Interviewer: What is the target, and where does the binder sit?

Designer: It is a TrpR-like protein of the YerC/YecD family from Candidatus Sungbacteria. The site spans several helices and a loop near the C-terminus, and the binder is an 88-residue helical minibinder. All structures and outcomes here are computed, so treat them as likely but unverified predictions.

Interviewer: The target sequence is: MPHISKYKLSREQIDQLSQSIVDFAFFSKNRTDLQLLFNDLLTVTEKIMLGKRIMIAVLIERGDSYFDIRRRLGVTDSTISSISERLKADGRGLRLAMKRFGRQENINALLEKFDRTIKEFVRSMPKIAYIPRKK

The starting binder is: LAELERKLQIFRNYAADMADEMENASDNIELAEEILADPPPEFEGEREKVEAYLTFNQGLRAFNRGDREYGLAMVEVYEEKIAEARRQ

Predicted complex (target, then binder):
């Protein structure tokens, strides 16, 4: 399939593909169906990385310092700054989601669940994951 | 102009950090593959965990590649904005 890797999608084609994700999520009737859809579409890694982006955005909007965000999530200043710039440019979707989520569940409870899930994931890793990386 | 230069540096650092994370993931992949090919005694009974770790780092490398590409695209955006501002 080397021709597919050389083929660049137009902006309109990218938008059409992304719209299918939105449409399928929108037709989900409840949390369980949406979770099944995301479990079918996303790898474990993708779910973790997207979850980290949400937590960074939540902590930025709460007014946490970069120092505290780095310590809590193990991310770099450049990652926090890149998300902060994205939120300044156009963060309406994330802000709306956070407002609606806050009406249903406490933000602190969300952060505690995230911390537990990450700790459990780290504990599930093999011994090599705890060895400091060379370089 | 100073603010534009600060934003440019933010995305340069981001792209560089994502490249470093890709290299780290590649090192982890290599080590995991070596262990799976010839498991040392200390990894007895950990085969499934090492396989999951390999899969995780493969996904992390791909995800970081996408984030690096985003950072580089934003560098181009701010380079053009700086060039435009300097022409005034």
């Amino acid at each position: 399939m080397p021709h597919i890797s050389k083929y660049k999608l137009s902006r309109e084609q990218i938008d059409q593909l992304s719209q299918s994700i939105v449409d399928f999520a929108f037709f989900s009737k409840n949390r369980t169906d949406l979770q099944l859809l995301f479990n079918d579409l996303l790898t474990v890694t993708e779910k973790i990385m997207l979850g980290k982006r949400i937590m960074i955005a939540v902590l930025i909007e709460r007014g946490d310092s970069y120092f505290d965000i780095r310590r809590r999530l193990g991310v770099t200043d450049s990652t926090i700054s890149s998300i902060s710039e994205r939120l300044k440019a156009d963060g309406r979707g994330l802000r709306l989601a956070m407002k609606r989520f806050g009406r249903q569940e406490n933000i602190n409870a969300l952060l505690e669940k995230f911390d537990r899930t990450i700790k459990e994931f780290v504990r599930s890793m093999p011994k090599i994951a705890y060895i400091p990386r060379k370089k | 102009l100073a603010e534009l230069e600060r934003k440019l540096q933010i995305f340069r650092n981001y792209a560089a950090d994502m490249a470093d994370e890709m290299e780290n993931a590649s090192d982890n992949i290599e080590l995991a593959e070596e262990i799976l090919a010839d498991p040392p005694p200390e990894f007895e009974g950990e085969r499934e965990k090492v396989e999951a770790y390999l899969t995780f780092n493969q996904g992390l490398r791909a995800f970081n590649r996408g984030d690096r590409e985003y950072g580089l695209a934003m560098v181009e955006v701010y380079e053009e904005k700086i060039a435009e501002a300097r022409r005034q």

Before I order a binder with Ile10Lys, Gly59Tyr and Tyr70Phe, do they hurt binding?

Designer: Yes, predicted binding suffers badly, and no reliable pose emerges. Originally, Ile10 in helix 1 rests on target Ser81, while in helix 2 Gly59 grazes target Thr45 and Tyr70 lies against target Arg86. A ring replacing glycine could crowd the interface, but the substitutions can't be judged separately.

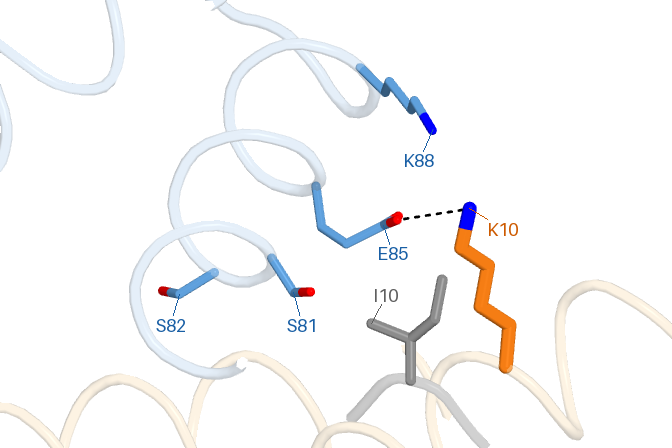
Ile10Lys near target Ser81, Ser82, Glu85 and Lys88, with the old side chain gray, the new one orange and target residues blue. In every panel, a dashed line is a polar contact in that particular model; the text follows the consensus of the predictions, so the two can differ.

Interviewer: Assume Ile10Tyr, Val50Ile and Tyr53Phe go into the starting design. Is binding predicted to drop?

Designer: Yes, steeply, with no dependable pose. In helix 2, Val50 originally touches target Pro126, and Tyr53 covers target Met125, Pro126 and Ile128. Those two substitutions are conservative, so I suspect the bulky tyrosine beside target Ser81, though that is an inference.

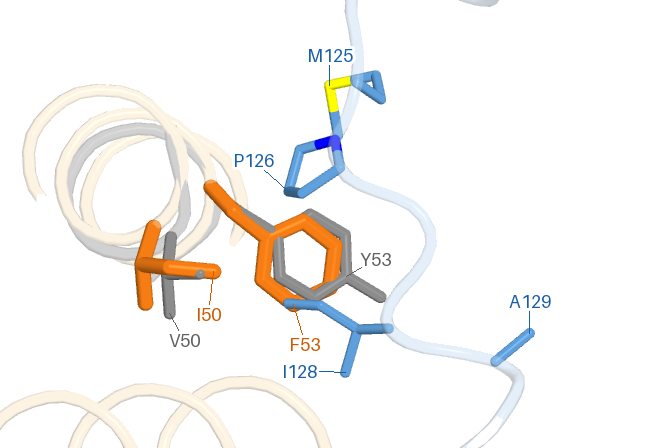
Tyr53Phe and Val50Ile near target Met125, Pro126 and Ile128.

Interviewer: Rate Lys49Tyr as positive, negative or null for affinity.

Designer: Strongly negative, the model predicts. Lys49, in helix 2, lies against target Pro126, and with tyrosine the complex has no trustworthy pose. A rigid ring may not fit where a flexible chain does.

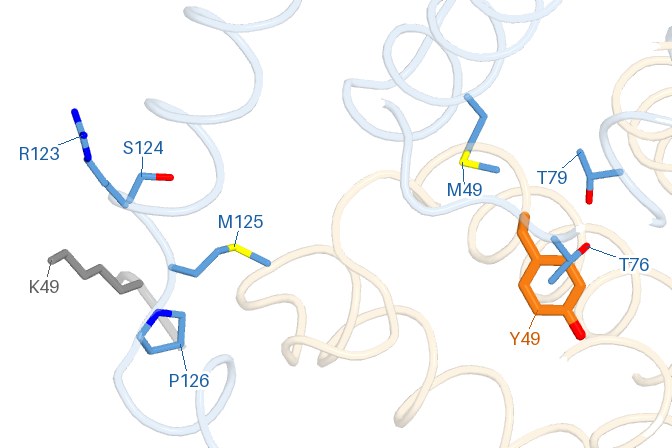
Lys49Tyr, overlaid on the earlier pose, near target Ser124, Met125 and Pro126.

Interviewer: Are Asn28Ile, Val50Ala and Leu60Gln harmful or helpful to the complex?

Designer: Harmful, in the prediction, and the pose becomes uncertain. Asn28 in helix 1 only brushes target Arg133, but Val50 and Leu60 in helix 2 meet target Pro126 and Met49. Shrinking one and making the other polar plausibly weakens hydrophobic packing.

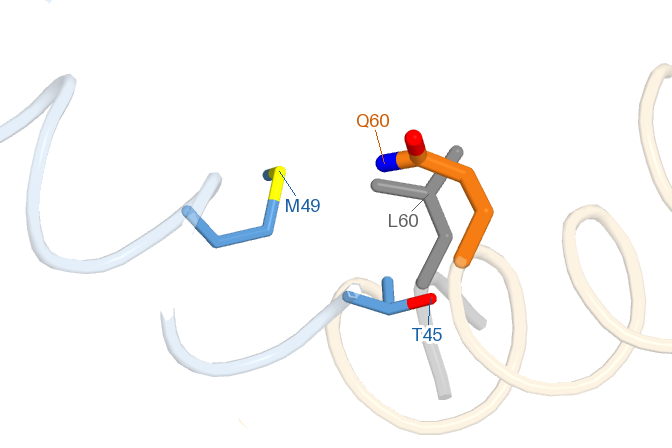
Leu60Gln near target Thr45 and Met49.

Interviewer: What's the binding verdict on Ile10Gln, Asp27Trp and Asp67Ala?

Designer: Very unfavorable: much weaker predicted binding and no convincing pose. Alanine cannot keep the salt bridge from Asp67, in helix 2, to target Arg53. In helix 1, position 10 turns polar beside target Ser81, and tryptophan adds bulk where Asp27 skims target Lys134. Any of these could contribute.

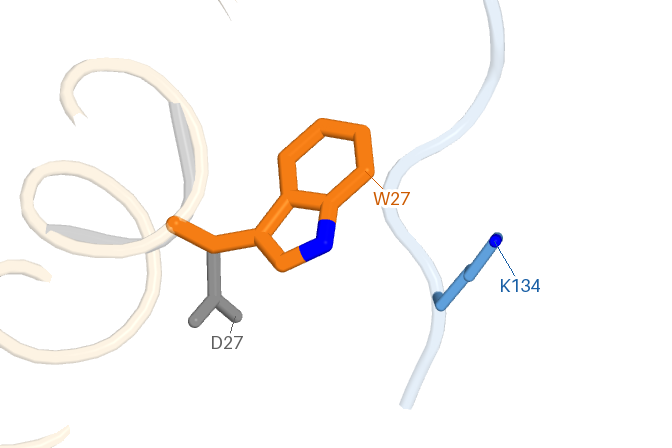
Asp27Trp, overlaid on the earlier pose, near target Lys134.

Interviewer: Before I put Glu80Arg on the order sheet, does it hurt binding?

Designer: No, it's predicted to help, making this the best design so far. Neither side chain at this helix 2 position keeps a contact with the target, and binder Lys49 loses its hold on target Pro126. The contacts don't explain the gain.

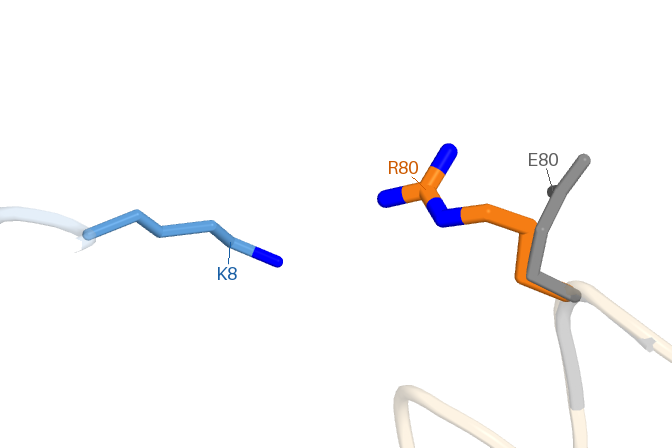
Glu80Arg near target Lys8, with the old binder overlaid on the new pose.

Interviewer: Assume we add Met18Gln, Pro39Glu and Glu69Leu to that design. Is binding predicted to drop?

Designer: Yes, it is. Position 18 in helix 1 grazes target Thr79 either way, while loop position 39 and helix 2 position 69 make no lasting contact. The interface offers no explanation, though the binder's own fold might be affected.

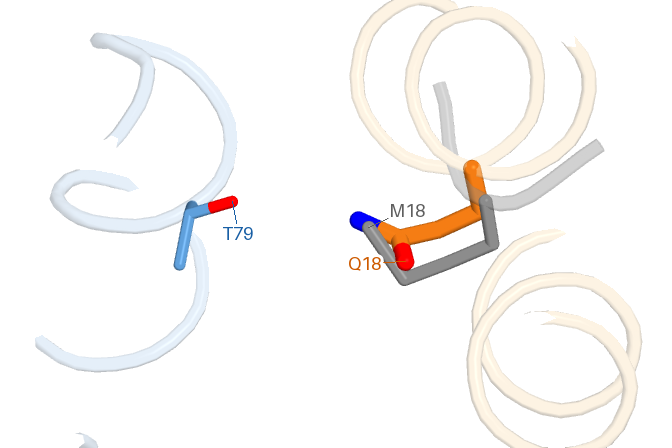
Met18Gln near target Thr79.

Interviewer: How do Ile10Leu, Phe11Tyr, Phe43Tyr and Phe63Asp rate for affinity?

Designer: Very negative, most likely, with no credible pose. Beforehand, Ile10 and Phe11 in helix 1 cover target Ser81, Ser82 and Glu85, and loop residue Phe43 meets target Pro126 and Ile128. Phe63 in helix 2 spans target Glu46, Met49, Leu50 and Arg53. Putting a small acid on that partly greasy patch is my main suspect.

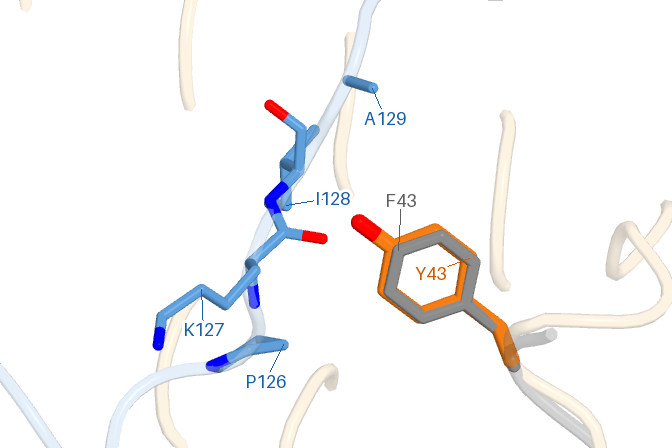
Phe43Tyr, overlaid on the earlier pose, near target Pro126 and Ile128.

Interviewer: Is Ala52Met harmful or helpful?

Designer: Neither; it's predicted to be roughly neutral, so Ala52 stays. Methionine reaches from helix 2 to target Met125, which alanine doesn't. An extra hydrophobic contact need not bring a gain.

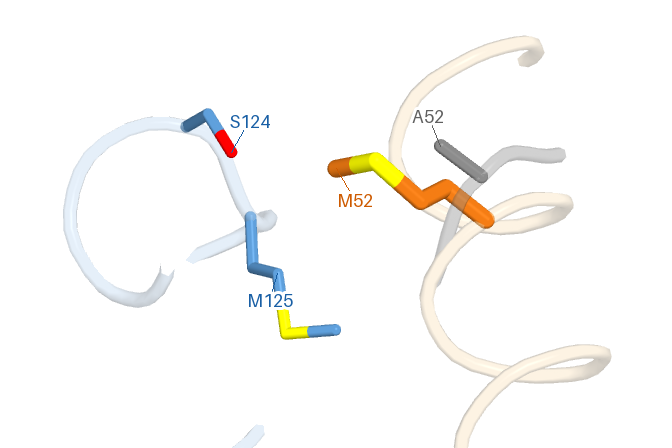
Ala52Met near target Ser124 and Met125.

Interviewer: What's the verdict on Asp17Ala?

Designer: Sharply unfavorable for predicted binding, leaving no reliable pose. From helix 1, Asp17 hydrogen-bonds to target Thr76 and Ser78. Alanine's methyl group cannot accept hydrogen bonds, and as the only substitution here, it suggests that this aspartate anchors the helix.

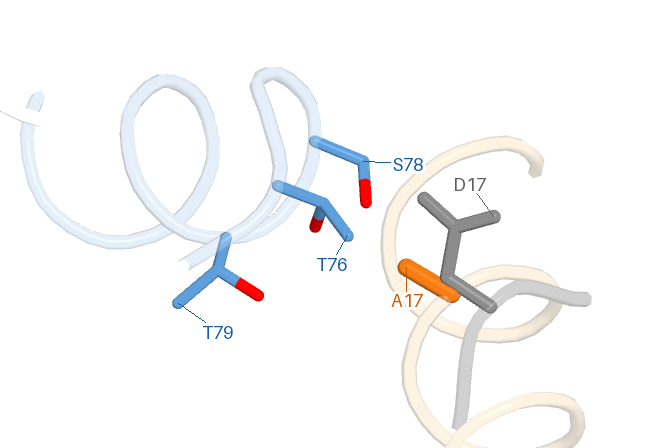
Asp17Ala, overlaid on the earlier pose, near target Thr76, Ser78 and Thr79.

Interviewer: Before I order Asn13Asp, does it hurt binding?

Designer: No, it's essentially neutral in the model, and isn't adopted here. Both side chains just skim target Ser78 from helix 1, so the added charge seems to matter little.

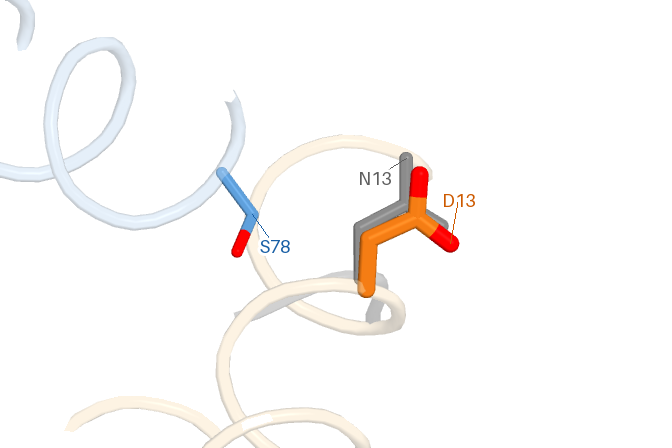
Asn13Asp near target Ser78.

Interviewer: Assume Asp38Glu, Tyr53Phe and Phe56Gln are introduced. Is binding predicted to drop?

Designer: Yes, it's predicted to drop. Loop position 38 stays clear of the target, and Phe53 keeps the tyrosine's partners. At position 56 in helix 2, however, glutamine retains only target Phe121, losing the packing against target Thr45 and Met125 and a backbone hydrogen bond to Thr45. Losing that ring is the likeliest cause.

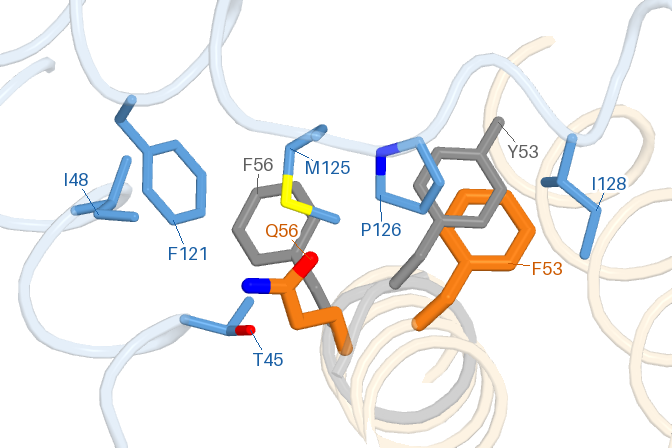
Tyr53Phe and Phe56Gln near target Thr45, Phe121, Met125, Pro126 and Ile128.

Interviewer: Rate Asp20Glu for affinity.

Designer: Null, most likely, so Asp20 stays. This helix 1 position keeps its charge and has no persistent target contact with either side chain.

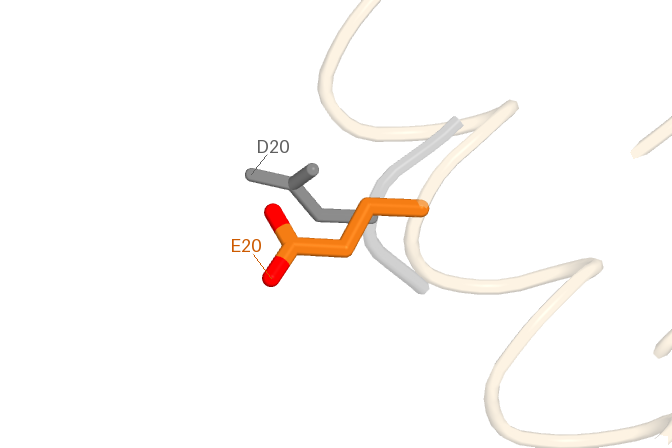
Asp20Glu, with no target residue close enough to be drawn.

Interviewer: Are Leu31Phe, Pro40Lys, Tyr53Arg and Gly59Val harmful or helpful?

Designer: Very harmful, the model says, and it settles on no pose. Leu31 in helix 1 and Tyr53 in helix 2 share target Ile128, while loop residue Pro40 and helix 2 residue Gly59 brush target Arg133 and Thr45. Charge on the hydrophobic loop or added bulk could each be responsible.

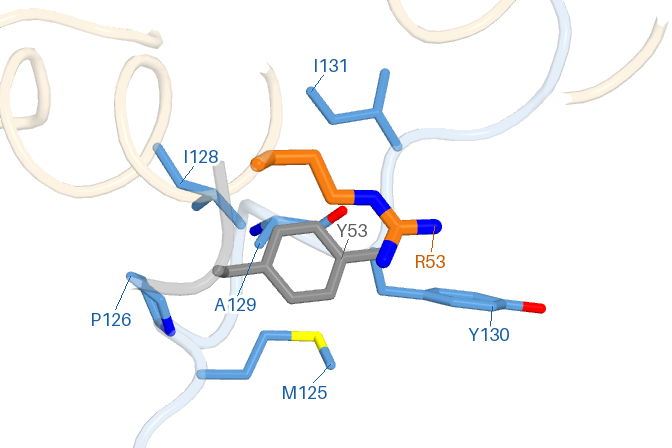
Tyr53Arg near target Met125, Pro126, Ile128 and Tyr130.

Interviewer: What's the verdict on Asn13Asp, Val77Tyr and Lys81Glu together?

Designer: Favorable: stronger predicted binding, so this becomes the best design so far. In helix 2, Tyr77 just reaches target His3, where valine had no steady partner, and binder Tyr70 gains target Met1. Position 81 stays out of contact, and Asp13 still skims target Ser78. Asn13Asp alone is neutral, which points toward the other two, perhaps through reaching the target's N-terminus.

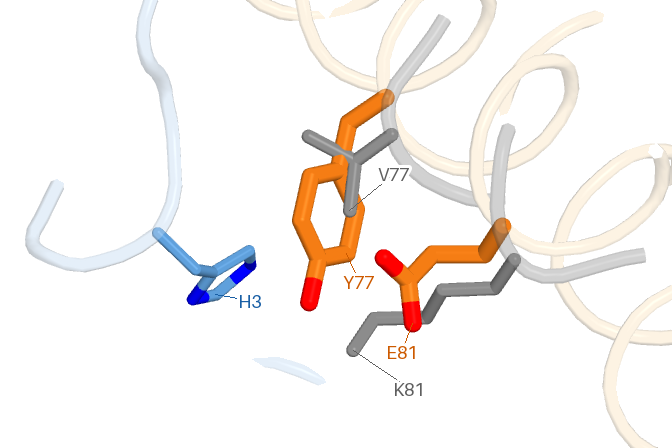
Val77Tyr and Lys81Glu, with target His3.

Interviewer: Before I add Met18Leu, Leu31Val, Val50Ile and Arg80Gln to that design, do they hurt binding?

Designer: No, they're predicted to help, and all are carried forward. Val31 keeps target Ile128 and adds Tyr130, while Ile50 keeps target Pro126 and adds Ile128. Leu18 leaves target Thr79, and Gln80, like the arginine, has no steady partner. Binder Asp17 loses its hydrogen bond to target Thr76, and binder Phe63 slips off target Arg53. Fuller packing around the loop may outweigh those losses, but no substitution is isolated.

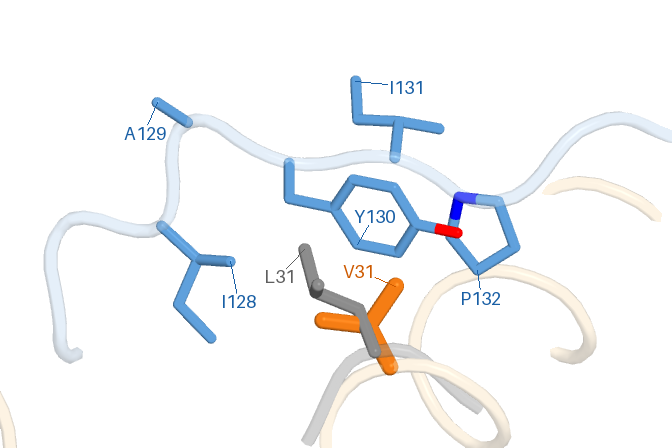
Leu31Val near target Ile128 and Tyr130.

Interviewer: Assume Tyr14Phe, Val31Thr and Tyr77Leu go into the best design so far. Is binding predicted to drop?

Designer: Yes, it falls. Phe14 in helix 1 keeps target Ser78, Thr79 and Ser82, but polar Thr31 loses target Tyr130, and Leu77 loses the tyrosine's contact with target Pro2. Binder Tyr70 and Met74 also let go of target Met1 and Pro2, and binder Lys7 loses its salt bridge to target Glu85. Binder Phe56 gains target Met125, apparently too little to compensate.

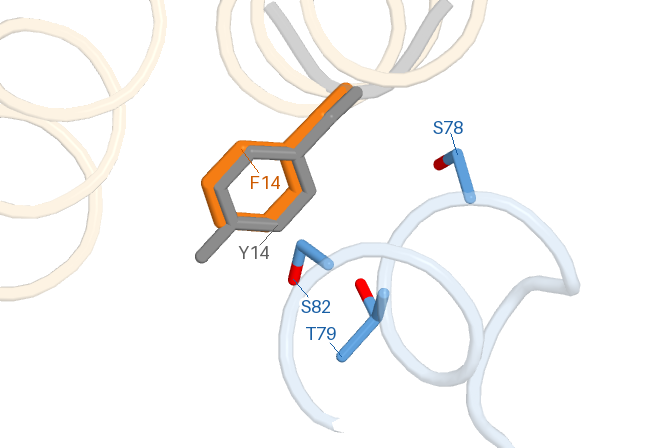
Tyr14Phe near target Ser78, Thr79 and Ser82.

Interviewer: Which design comes out best overall?

Designer: The one carrying Asn13Asp, Met18Leu, Leu31Val, Val50Ile, Val77Tyr, Glu80Gln and Lys81Glu. It is predicted to bind far better than the start, with a confidently modelled interface.

Its sequence is: LAELERKLQIFRDYAADLADEMENASDNIEVAEEILADPPPEFEGEREKIEAYLTFNQGLRAFNRGDREYGLAMVEYYEQEIAEARRQ

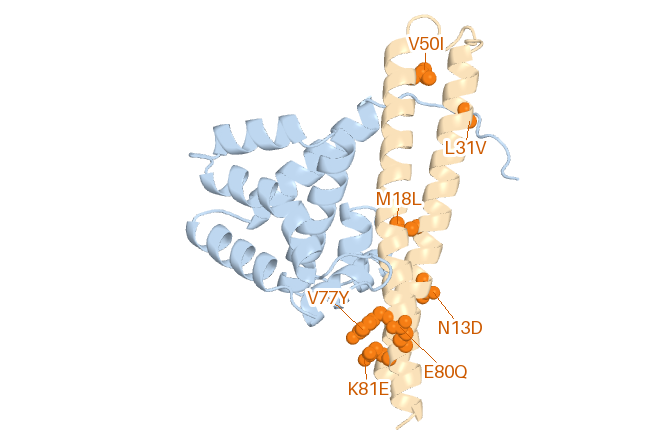
The final complex, with the target pale blue, the binder pale orange and side chains that differ from the start as orange spheres.

Interviewer: So what does this target want from a binder?

Designer: The predictions favor hydrophobic cover for the target's Met125 to Tyr130 loop, from binder Val31, Ile35, Phe43, Ile50 and Tyr53. They favor a ring at binder position 56 against target Thr45 and Phe121, with binder Leu60 and Phe63 over target Met49. Binder Ile10, Phe11 and Tyr14 line the target helix from Ser78 to Glu85, and binder Tyr70, Met74 and Tyr77 reach its N-terminus.

Among polar contacts, the best supported is binder Asp17 hydrogen-bonding to target Ser78. Salt bridges from binder Lys7 to target Glu85 and binder Asp67 to target Arg53 also persist.

The clearest things to avoid are alanine at binder position 17 and tyrosine at 49. More tentatively, since those substitutions come in groups, the predictions disfavor replacing Ile10, enlarging Gly59, or putting polar side chains at 31, 56, 60 or 63, or arginine at 53.